# An antibody against a RelE/ParE family toxin, change by change

Let us begin with the surface that the antibody covered. On one side lay a strand near the target's N-terminus, with backbone groups available for pairing. Beside it, helices presented an acidic stretch and a patch of aromatic and aliphatic side chains. This surface belonged to a RelE/ParE family toxin from a type II toxin-antitoxin system of Streptosporangiaceae.

The target sequence: MAFTIILGSKIAEEQVDSLTDSEFAALMEVYETLRLVPENGEKLKREAPDGSAIRMITHRGIEVIYHIVGHAVEVVIIRVNRFPT

The starting antibody Fv: VH: QVQLVQSGAEVKKPGASVKVSCKASGYNFIKRAISWVRQAPGQGIEWMGWIDAYSGEANYAQKVQGRVTMTTDRSTSTAYMDLRSLRSDDTAVYYCARMSFEGPNGIRYLFGETVWGQGTTVTVSS VL: DVVMTQSPLSLPVTLGQPASISCRSSQSLLGATGNTYLNWFQQRPGQSPRRLIYKASDRDSGVPDRFSGSGSGTDFTLKISRVEAEDVGFYYCMQDLQFPLTFGGGTKVEIK

Computed backbone of the complex, before any changes:
């Protein structure tokens, strides 16, 4: 079962728009994990407003913060951060 | 500034094909999908489909399935819509648009700015 | 497919008076995240469409505050509080909850 991925804020959309091509390719690899096994991300101590756990995946210089809306089979991306190297 | 600039007007006979181009500038082309819509004279707006510029995958409205091909060229940041087997009722203004719904790999954009091309008039007459 | 029904088809208005356009969807446009996937577009004569409203009620950047959107579920309204000459043209609602994207039939706003 594949999840639908939603950018959950204007800030998340702007972050994606600002990624380099290499960072965007890394994001596309994270998207494959989010589509299939979004529960594999590290749970953080915070919750989204609907009570679902906020999760994180770090991959190739980016950090994706998201939560899962299981009843709708959806993943809502809250942030796409980059790390200095 | 985000811009979508389309190719010029076309006059075609029934049975021919038309290929409309849509050159994008002002943003990273692979990060947003391109929709194609059309508007027949005096009519409303009909969505024809969209293409994901990252993957090259396209989804077509059922009404045009089988007659349309949508493609992109990353090196020129250009989307194309090729409509075949033209009929007189294909006469319309064709628009490319970057809409809020469309993103790479089926990701949904909700908040982002929409941008429309200037339109391409296609006239199909015998 | 989600059917979008607009009324009226033609809306003659007097300058400076309010205008109101209705849009109804054949199913709820409320998404799982609580966002409503209803948009309003303006198409001035000879121009491409321009988005005015997204999320049923949020004005797009640069849209005058005389434009407002309201509604939820299946019933939506676009209001122009005081019509100006530049508001002449066609107005369309559009749903982006699911493919295919579908538009209302349009409403022509004209002065008089």
């Amino acid at each position: 079962m594949a999840f639908t991925i939603i950018l959950g804020s204007k800030i998340a959309e702007e972050q994606v728009d600002s990624l380099t091509d290499s960072e965007f390719a890394a994001l596309m690899e994270v998207y494959e994990t989010l589509r299939l096994v979004p529960e594999n991300g590290e749970k953080l101590k915070r919750e989204a407003p609907d009570g679902s756990a906020i999760r994180m995946i770090t991959h190739r210089g980016i950090e994706v913060i998201y939560h899962i809306v299981g009843h709708a089979v959806e993943v809502v991306i809250i942030r796409v951060n980059r790390f200095p190297t | 500034q985000v811009q979508l600039v389309q190719s010029g007007a076309e006059v075609k006979k029934p049975g021919a094909s038309v290929k409309v181009s849509c050159k994008a500038s002002g943003y990273n082309f692979i990060k947003r999908a391109i929709s194609w819509v059309r508007q027949a004279p005096g009519q409303g707006i009909e969505w024809m489909g969209w293409i994901d510029a990252y993957s090259g995958e396209a989804n077509y409205a059922q009404k045009v399935q089988g007659r349309v091909t949508m493609t992109t060229d990353r090196s020129t940041s250009t989307a194309y819509m090729d409509l075949r087997s033209l009929r007189s009722d294909d006469t319309a203004v064709y628009y490319c648009a970057r809409m809020s719904f469309e993103g790479p790999n089926g990701i949904r954009y909700l908040f982002g700015e929409t941008v429309w091309g200037q339109g391409t008039t296609v006239t199909v007459s015998s | 497919d989600v059917v979008m029904t607009q009324s009226p088809l033609s809306l003659p208005v007097t300058l400076g008076q309010p205008a109101s356009i209705s849009c109804r969807s054949s199913q709820s446009l409320l998404g799982a995240t609580g966002n409503t996937y209803l948009n309003w577009f303006q198409q001035r004569p000879g121009q491409s469409p321009r988005r005015l409203i997204y999320k049923a009620s949020d004005r797009d950047s640069g849209v005058p505050d005389r434009f407002s959107g309201s509604g939820s579920g299946t019933d939506f309204t676009l209001k122009i509080s005081r019509v100006e000459a530049e508001d002449v043209g066609f107005y369309y609602c559009m749903q982006d909850l699911q493919f295919p994207l579908t538009f209302g039939g349009g409403t022509k706003v004209e002065i008089k």

Binder residues carry the prefix H: or L: for the heavy or light chain, and target residues carry none. Numbering is sequential along each chain. Every structure and binding effect here came from calculation, and none from experiment.

At the start, CDR-H3 ran along the target strand at I5 to L7 and hydrogen-bonded through its backbone to E13. CDR-H1 met D17, D21 and F24, while H:Y54 of CDR-H2 rested on F24 and M28. Each variant was made from, and compared with, the best design up to that point, which I will call the working design.

## H:I107V

We start in CDR-H3 with H:I107V, which was predicted to stabilize the complex. Isoleucine had nestled against I5, L7 and Y31, and valine reached the same residues with one carbon fewer. The contacts alone did not explain the gain, but a smaller branched side chain may have fitted this hydrophobic spot more easily. The valine entered the working design.

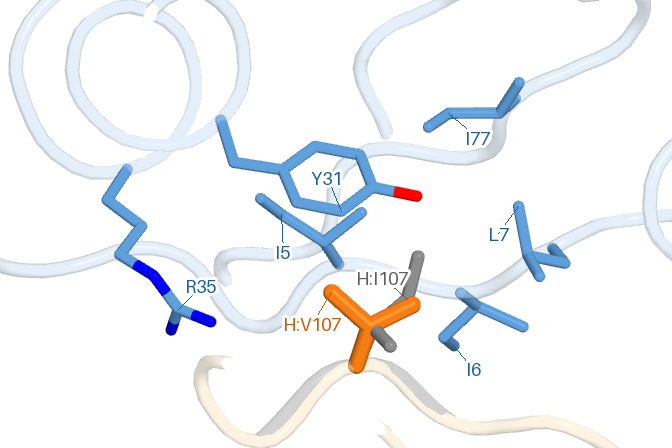
H:I107V beside I5, L7 and Y31, with the old side chain in gray, the new one in orange and target residues in blue. The close-ups each come from a single predicted structure, whose polar contacts are dashed; the text follows the consensus of the predictions, so the two can differ.

## L:T33S

In CDR-L1, L:T33S was predicted to be neutral. Threonine had leaned on V69 and V76, whereas serine, lacking the methyl group, lay against E74. Elsewhere, H:K31 picked up packing against V16. The trade seemed roughly even, and the working design kept its threonine.

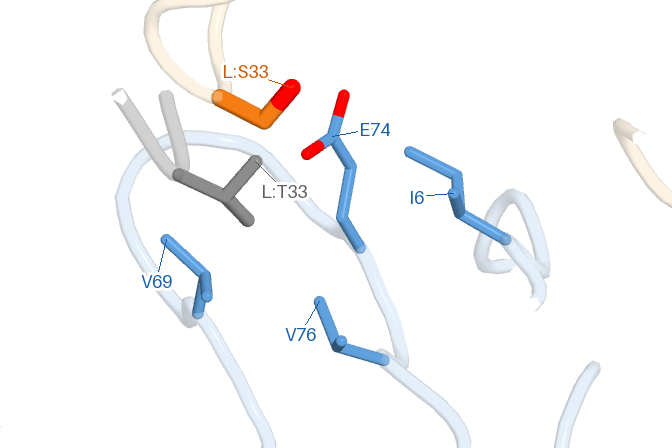
L:T33S among V69, E74 and V76.

## H:R108Q

Predicted affinity fell with H:R108Q. This CDR-H3 arginine had paired backbone to backbone with I5 and L7 while lying across I6, and glutamine did all of that too. Losing a positive charge near an acidic target might have mattered, but no specific contact accounted for the result. Arginine stayed.

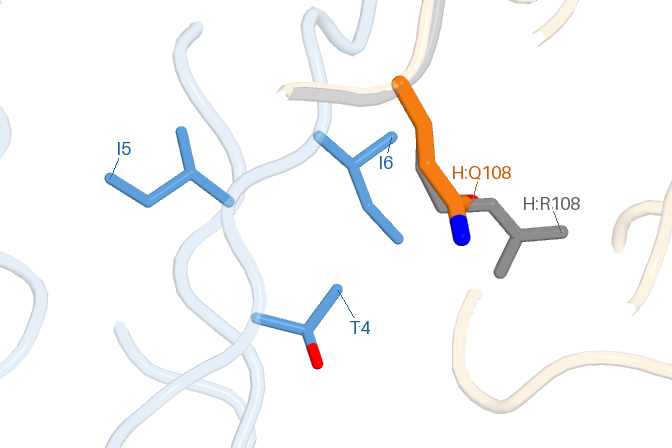
H:R108Q next to T4, I5 and I6.

## H:P104M + H:V107M + H:Y109M + L:A32Y

The combination H:P104M + H:V107M + H:Y109M + L:A32Y was disfavored by the calculation. In CDR-H3, H:P104 had sat on F24 and M28, while its replacement only grazed Y31. H:M107 kept the valine's partners and extended to L27 and M28, and H:M109 met L7 and E13 as tyrosine had. In CDR-L1, L:Y32 gave up alanine's contact with A72 and merely brushed E74.

Flexible methionines may have held the loop less firmly, though no single change could be blamed. None was kept.

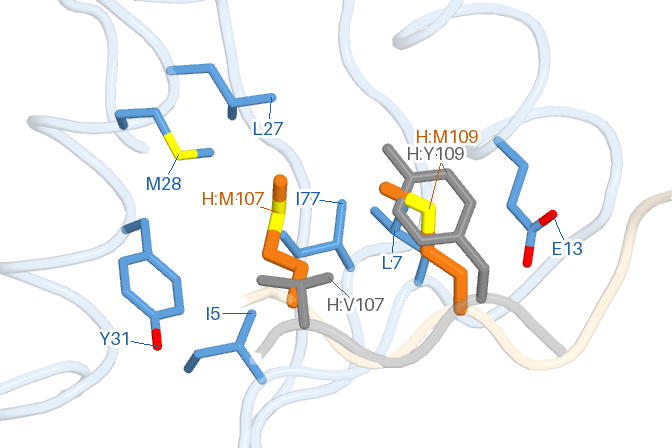
H:V107M + H:Y109M with I5, L7, E13, L27, M28 and Y31.

## H:K31D + H:L110T + H:F111W

With H:K31D + H:L110T + H:F111W, predicted affinity fell sharply. The calculation could not place this variant reliably on the target, so we have only the old contacts to reason from. H:K31 in CDR-H1 had hydrogen-bonded to the backbone of V16, D17 and L19. In CDR-H3, H:L110 had touched I6, H:F111 had covered G8 through K10, and both had bonded to E13 through their backbones.

Aspartate could not donate lysine's hydrogen bonds and would have brought negative charge toward D17. That made it a plausible culprit, but it was not tested alone. The variant was dropped.

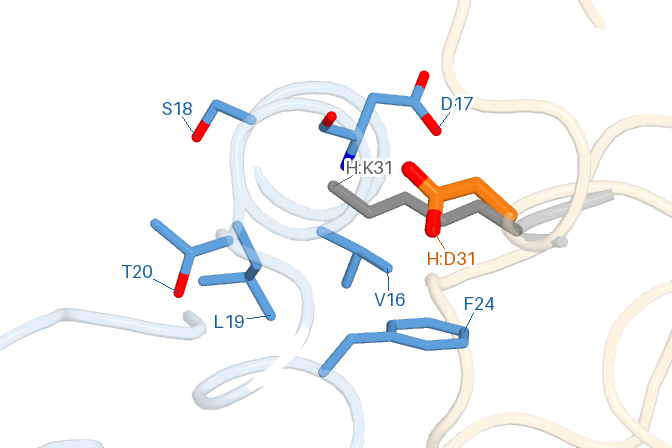
H:K31D laid onto the earlier design's pose, near V16, D17, L19 and F24.

## H:K31W + H:V107Y + L:A32H

H:K31W + H:V107Y + L:A32H was predicted to be strongly deleterious. Again, no dependable binding arrangement emerged. The changes removed the lysine's amino group, put a large ring where valine had fitted against I5, L7 and Y31, and enlarged the residue facing A72. Lost hydrogen bonds and crowding were both possible causes. The working design stood.

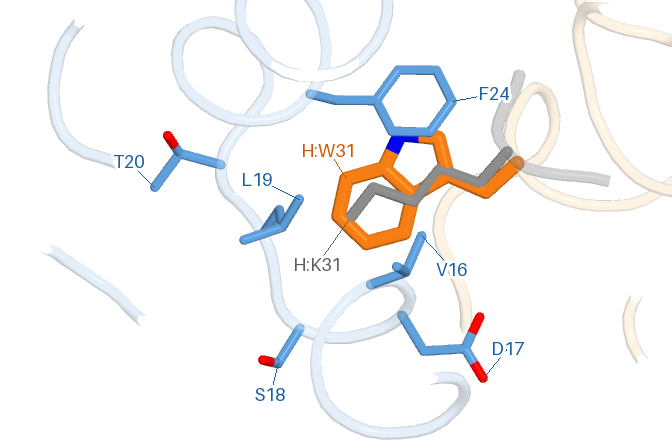
H:K31W with V16, D17, L19 and F24.

## H:R108L

Back on the strand, H:R108L was predicted to destabilize the complex. Leucine preserved the backbone pairing with I5 and L7 and the contact with I6, and it even reached T4. Notice that a polar replacement and a greasy one had now both lost ground. Both were uncharged, which hinted that arginine's charge contributed, and it was retained.

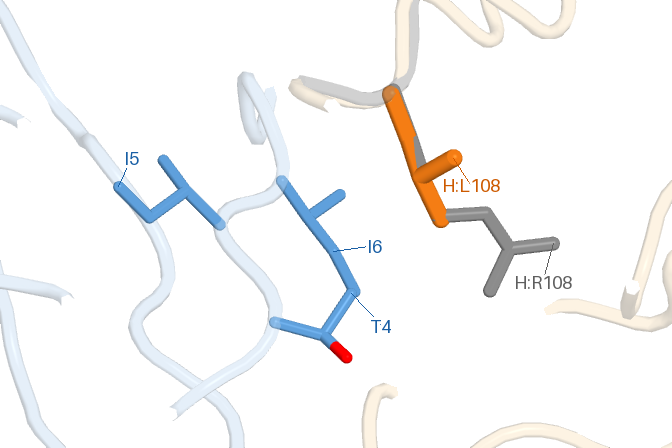
H:R108L alongside T4, I5 and I6.

## H:I30R + H:Y54S + H:P104I + H:Y109I

The variant H:I30R + H:Y54S + H:P104I + H:Y109I, spanning all the heavy-chain CDRs, was disfavored by the calculation. H:I30, H:Y54 and H:P104 had together covered the patch at F24 and M28. Afterward, H:R30 only skimmed F24, H:S54 scarcely reached M28, and H:I104 held F24 alone. H:I109 kept E13 but lost L7. Thinner hydrophobic coverage was the likely shared cost, and the changes were discarded.

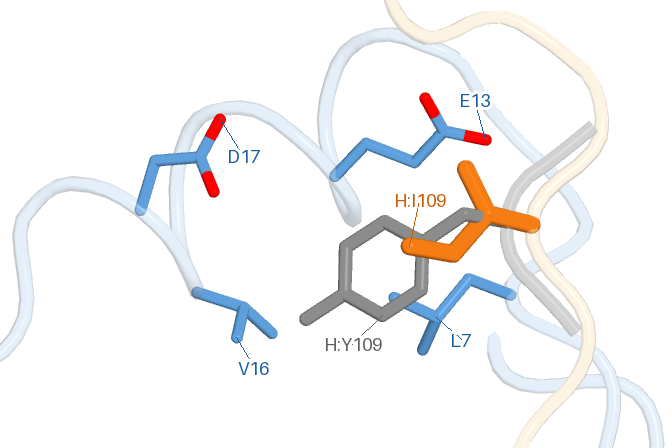
H:Y109I near L7, E13, V16 and D17.

## H:F101G + H:E102F + H:F111W + H:G112A

Predicted affinity rose with H:F101G + H:E102F + H:F111W + H:G112A, all in CDR-H3. Positions H:101 and H:102 made no lasting contact with the target before or after. Tryptophan laid a broader ring over the same G8, S9, K10 and E13, and both H:111 and H:112 kept their backbone bonds to E13.

The new contacts appeared elsewhere. H:N105 settled against Y31 and hydrogen-bonded to R35, while H:K31 lost its bond to V16. The changes may have adjusted the loop's shape, but the credit belonged to the group, and all four joined the working design.

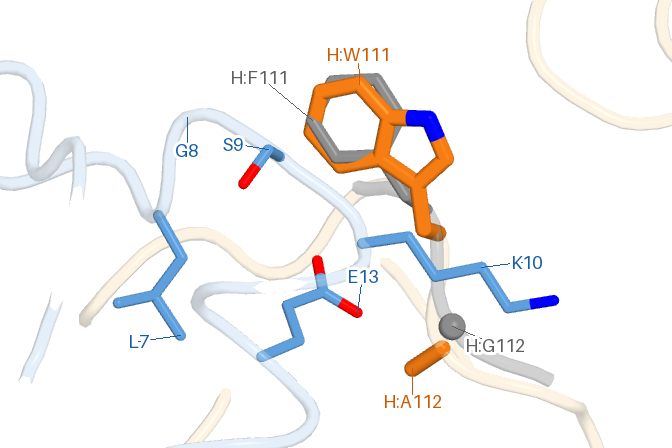
H:F111W + H:G112A against G8, S9, K10 and E13.

## H:L110Y

The single change H:L110Y was predicted to be deleterious. Tyrosine kept leucine's backbone bond to E13 and added packing on I6. H:A112 also closed on E13, and H:K31 regained its bond to V16. However, H:N105 let go of Y31 and R35, suggesting that accommodating the ring had disturbed another part of the loop. Leucine remained.

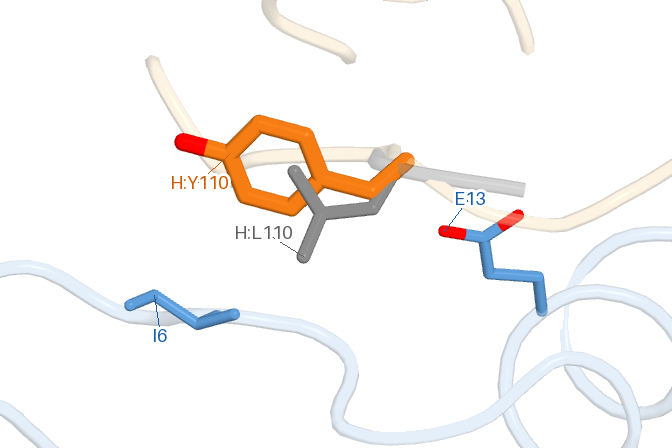
H:L110Y with I6 and E13.

## H:V107I

Restoring the original residue through H:V107I was predicted to destabilize the complex severely. Isoleucine touched I5, L7 and Y31, as valine had, and M28 besides. H:K31 recovered its bond to V16, but H:N105 again lost Y31 and R35.

The extra carbon may have nudged the loop away from that helix. The starting design had lacked those H:N105 contacts, which could explain why the reversal cost more than the original change had gained. Valine was kept.

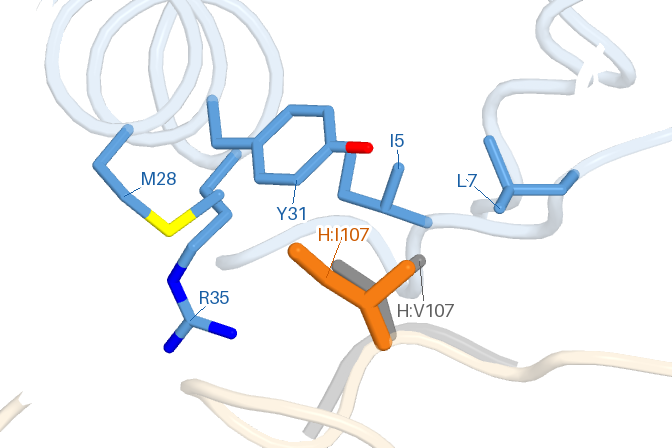
H:V107I among I5, L7, M28, Y31 and R35.

## H:N105Y + H:A112R + L:Y37E

H:N105Y + H:A112R + L:Y37E was heavily disfavored by the calculation. H:Y105 lay on M28 and Y31 but forfeited asparagine's hydrogen bonds to R35. H:R112 kept the backbone bond to E13 and added salt bridges to E14 and D17. In CDR-L1, L:E37 lost tyrosine's glancing contact with I6. Meanwhile, H:P104 gained M28, and H:K31 traded packing on L19 for a bond to V16.

So new salt bridges did not rescue this combination, perhaps because the link to R35 was worth more. The variant was set aside.

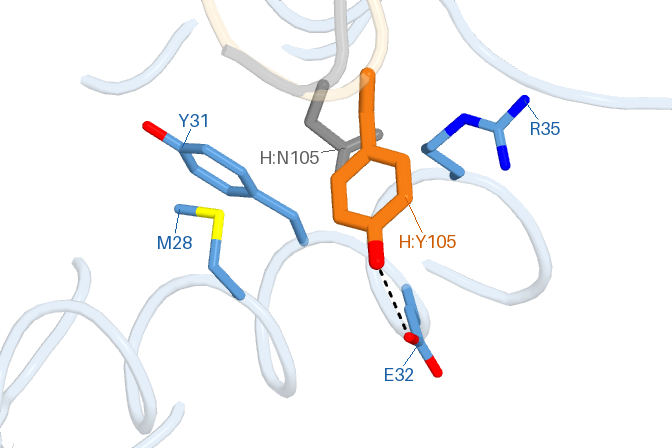
H:N105Y facing M28, Y31, E32 and R35.

## H:T114V + L:T33S + L:L97Y

Together, H:T114V + L:T33S + L:L97Y were predicted to be beneficial. Neither H:114 in CDR-H3 nor L:97 in CDR-L3 engaged the target consistently, before or after. L:T33 had only brushed I6, V69, E74 and V76, whereas serine formed hydrogen bonds with E74, including a backbone bond.

A hydroxyl is a natural partner for a carboxylate, but recall that L:T33S alone had been predicted to be neutral in an earlier background. The serine may have needed its new surroundings, or the other changes may have helped indirectly. All three were carried forward.

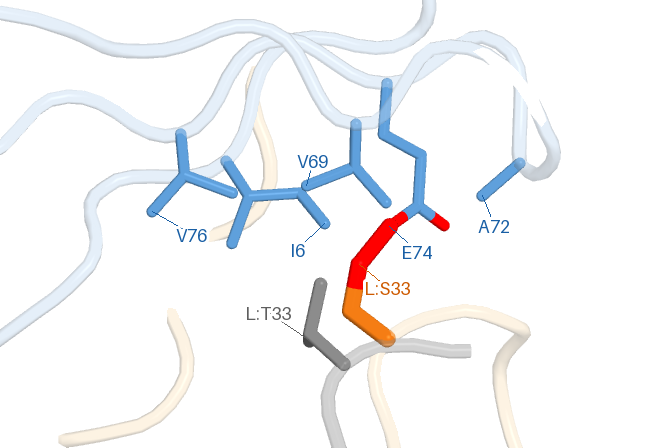
L:T33S with I6, V69, A72, E74 and V76.

## H:Y54H

Predicted affinity hardly moved with H:Y54H. Histidine rested on F24 and M28 just as tyrosine had, so a smaller flat ring apparently sufficed at this CDR-H2 position. The working design retained tyrosine.

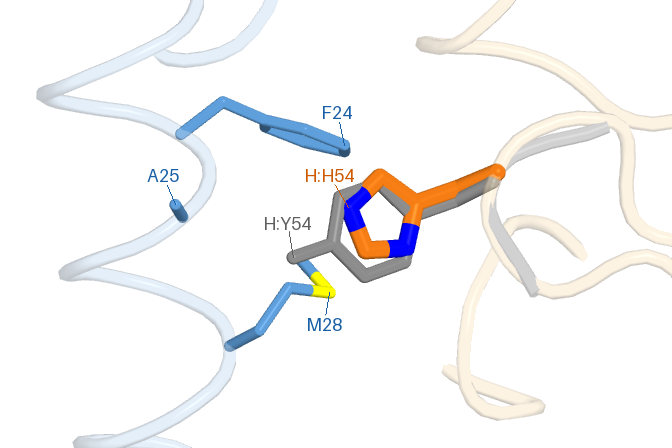
H:Y54H beside F24, A25 and M28.

## H:V107L

For H:V107L, predicted affinity fell steeply. Leucine still met I5, L7 and Y31, but H:N105 lost its hydrogen bonds to R35 and made a backbone bond to Y31 instead. H:K31 exchanged packing on L19 for a bond to V16. As with isoleucine, a slightly larger side chain seemed to displace the neighboring part of the loop. The change was not adopted.

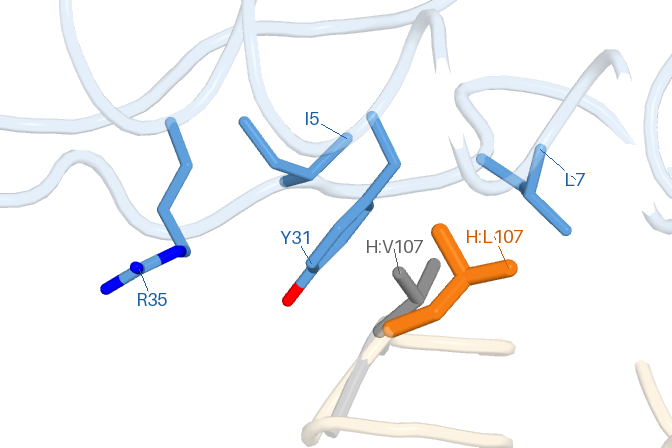
H:V107L with I5, L7, Y31 and R35.

## H:N105F + H:R108F + H:L110F + H:W111L

The CDR-H3 variant H:N105F + H:R108F + H:L110F + H:W111L was predicted to be highly deleterious. H:F105 lay on M28, abandoning Y31 and R35. H:F108 preserved the strand pairing but lost T4, and H:L111 no longer covered G8 and S9. H:F110 gained I6, and H:K31 bonded to V16 again. Those gains apparently could not offset the combined loss of hydrogen bonds, charge and ring coverage, and the working design was left as it was.

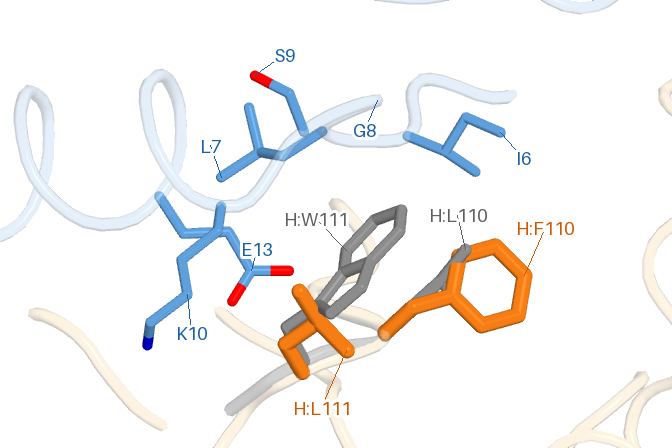
H:W111L + H:L110F near I6, G8, S9, K10 and E13.

## The final design

The best design overall carried H:F101G + H:E102F + H:I107V + H:F111W + H:G112A + H:T114V + L:T33S + L:L97Y. The calculation favored it strongly over the start and placed its interface with confidence.

Its sequence: VH: QVQLVQSGAEVKKPGASVKVSCKASGYNFIKRAISWVRQAPGQGIEWMGWIDAYSGEANYAQKVQGRVTMTTDRSTSTAYMDLRSLRSDDTAVYYCARMSGFGPNGVRYLWAEVVWGQGTTVTVSS VL: DVVMTQSPLSLPVTLGQPASISCRSSQSLLGASGNTYLNWFQQRPGQSPRRLIYKASDRDSGVPDRFSGSGSGTDFTLKISRVEAEDVGFYYCMQDYQFPLTFGGGTKVEIK

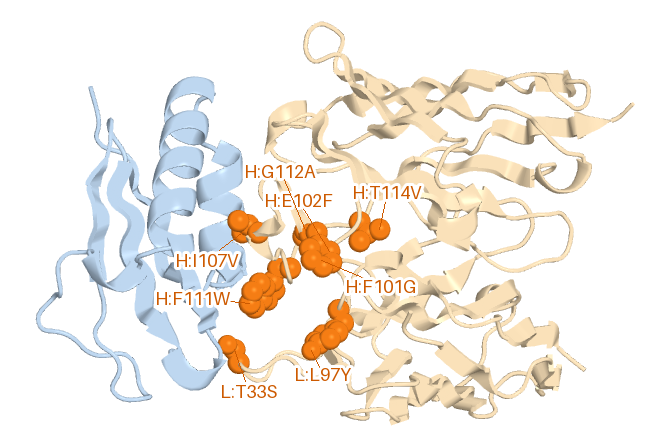
The whole final complex, with the target in pale blue, the binder in pale orange and side chains that differ from the start as orange spheres.

## What this target wanted from a binder

So what should you take away? The predictions favored a CDR-H3 that paired with the target strand at I5 and L7 and offered the backbone of H:110 through H:112 to E13. Along that loop they preferred a small valine at H:107, arginine at H:108 and leucine over tyrosine at H:110. The best design also had aromatic rings at H:109 and H:111 and an asparagine at H:105 bonded to R35, although those positions were varied only in combinations.

Around that core, the favored designs kept positive side chains at H:31 and H:32 near D17. They covered the patch at F24 and M28 with H:I30, H:P104 and a ring at H:54, where tyrosine and histidine did about equally well. A serine at L:33 facing E74 was favored only in company with other changes.

The predictions argued against extra bulk at H:107, uncharged replacements at H:108, and combinations that removed H:K31 or H:N105 or uncovered the hydrophobic patch. Above all, they did not reward a new local contact when it came with the loss of the loop's hold on R35.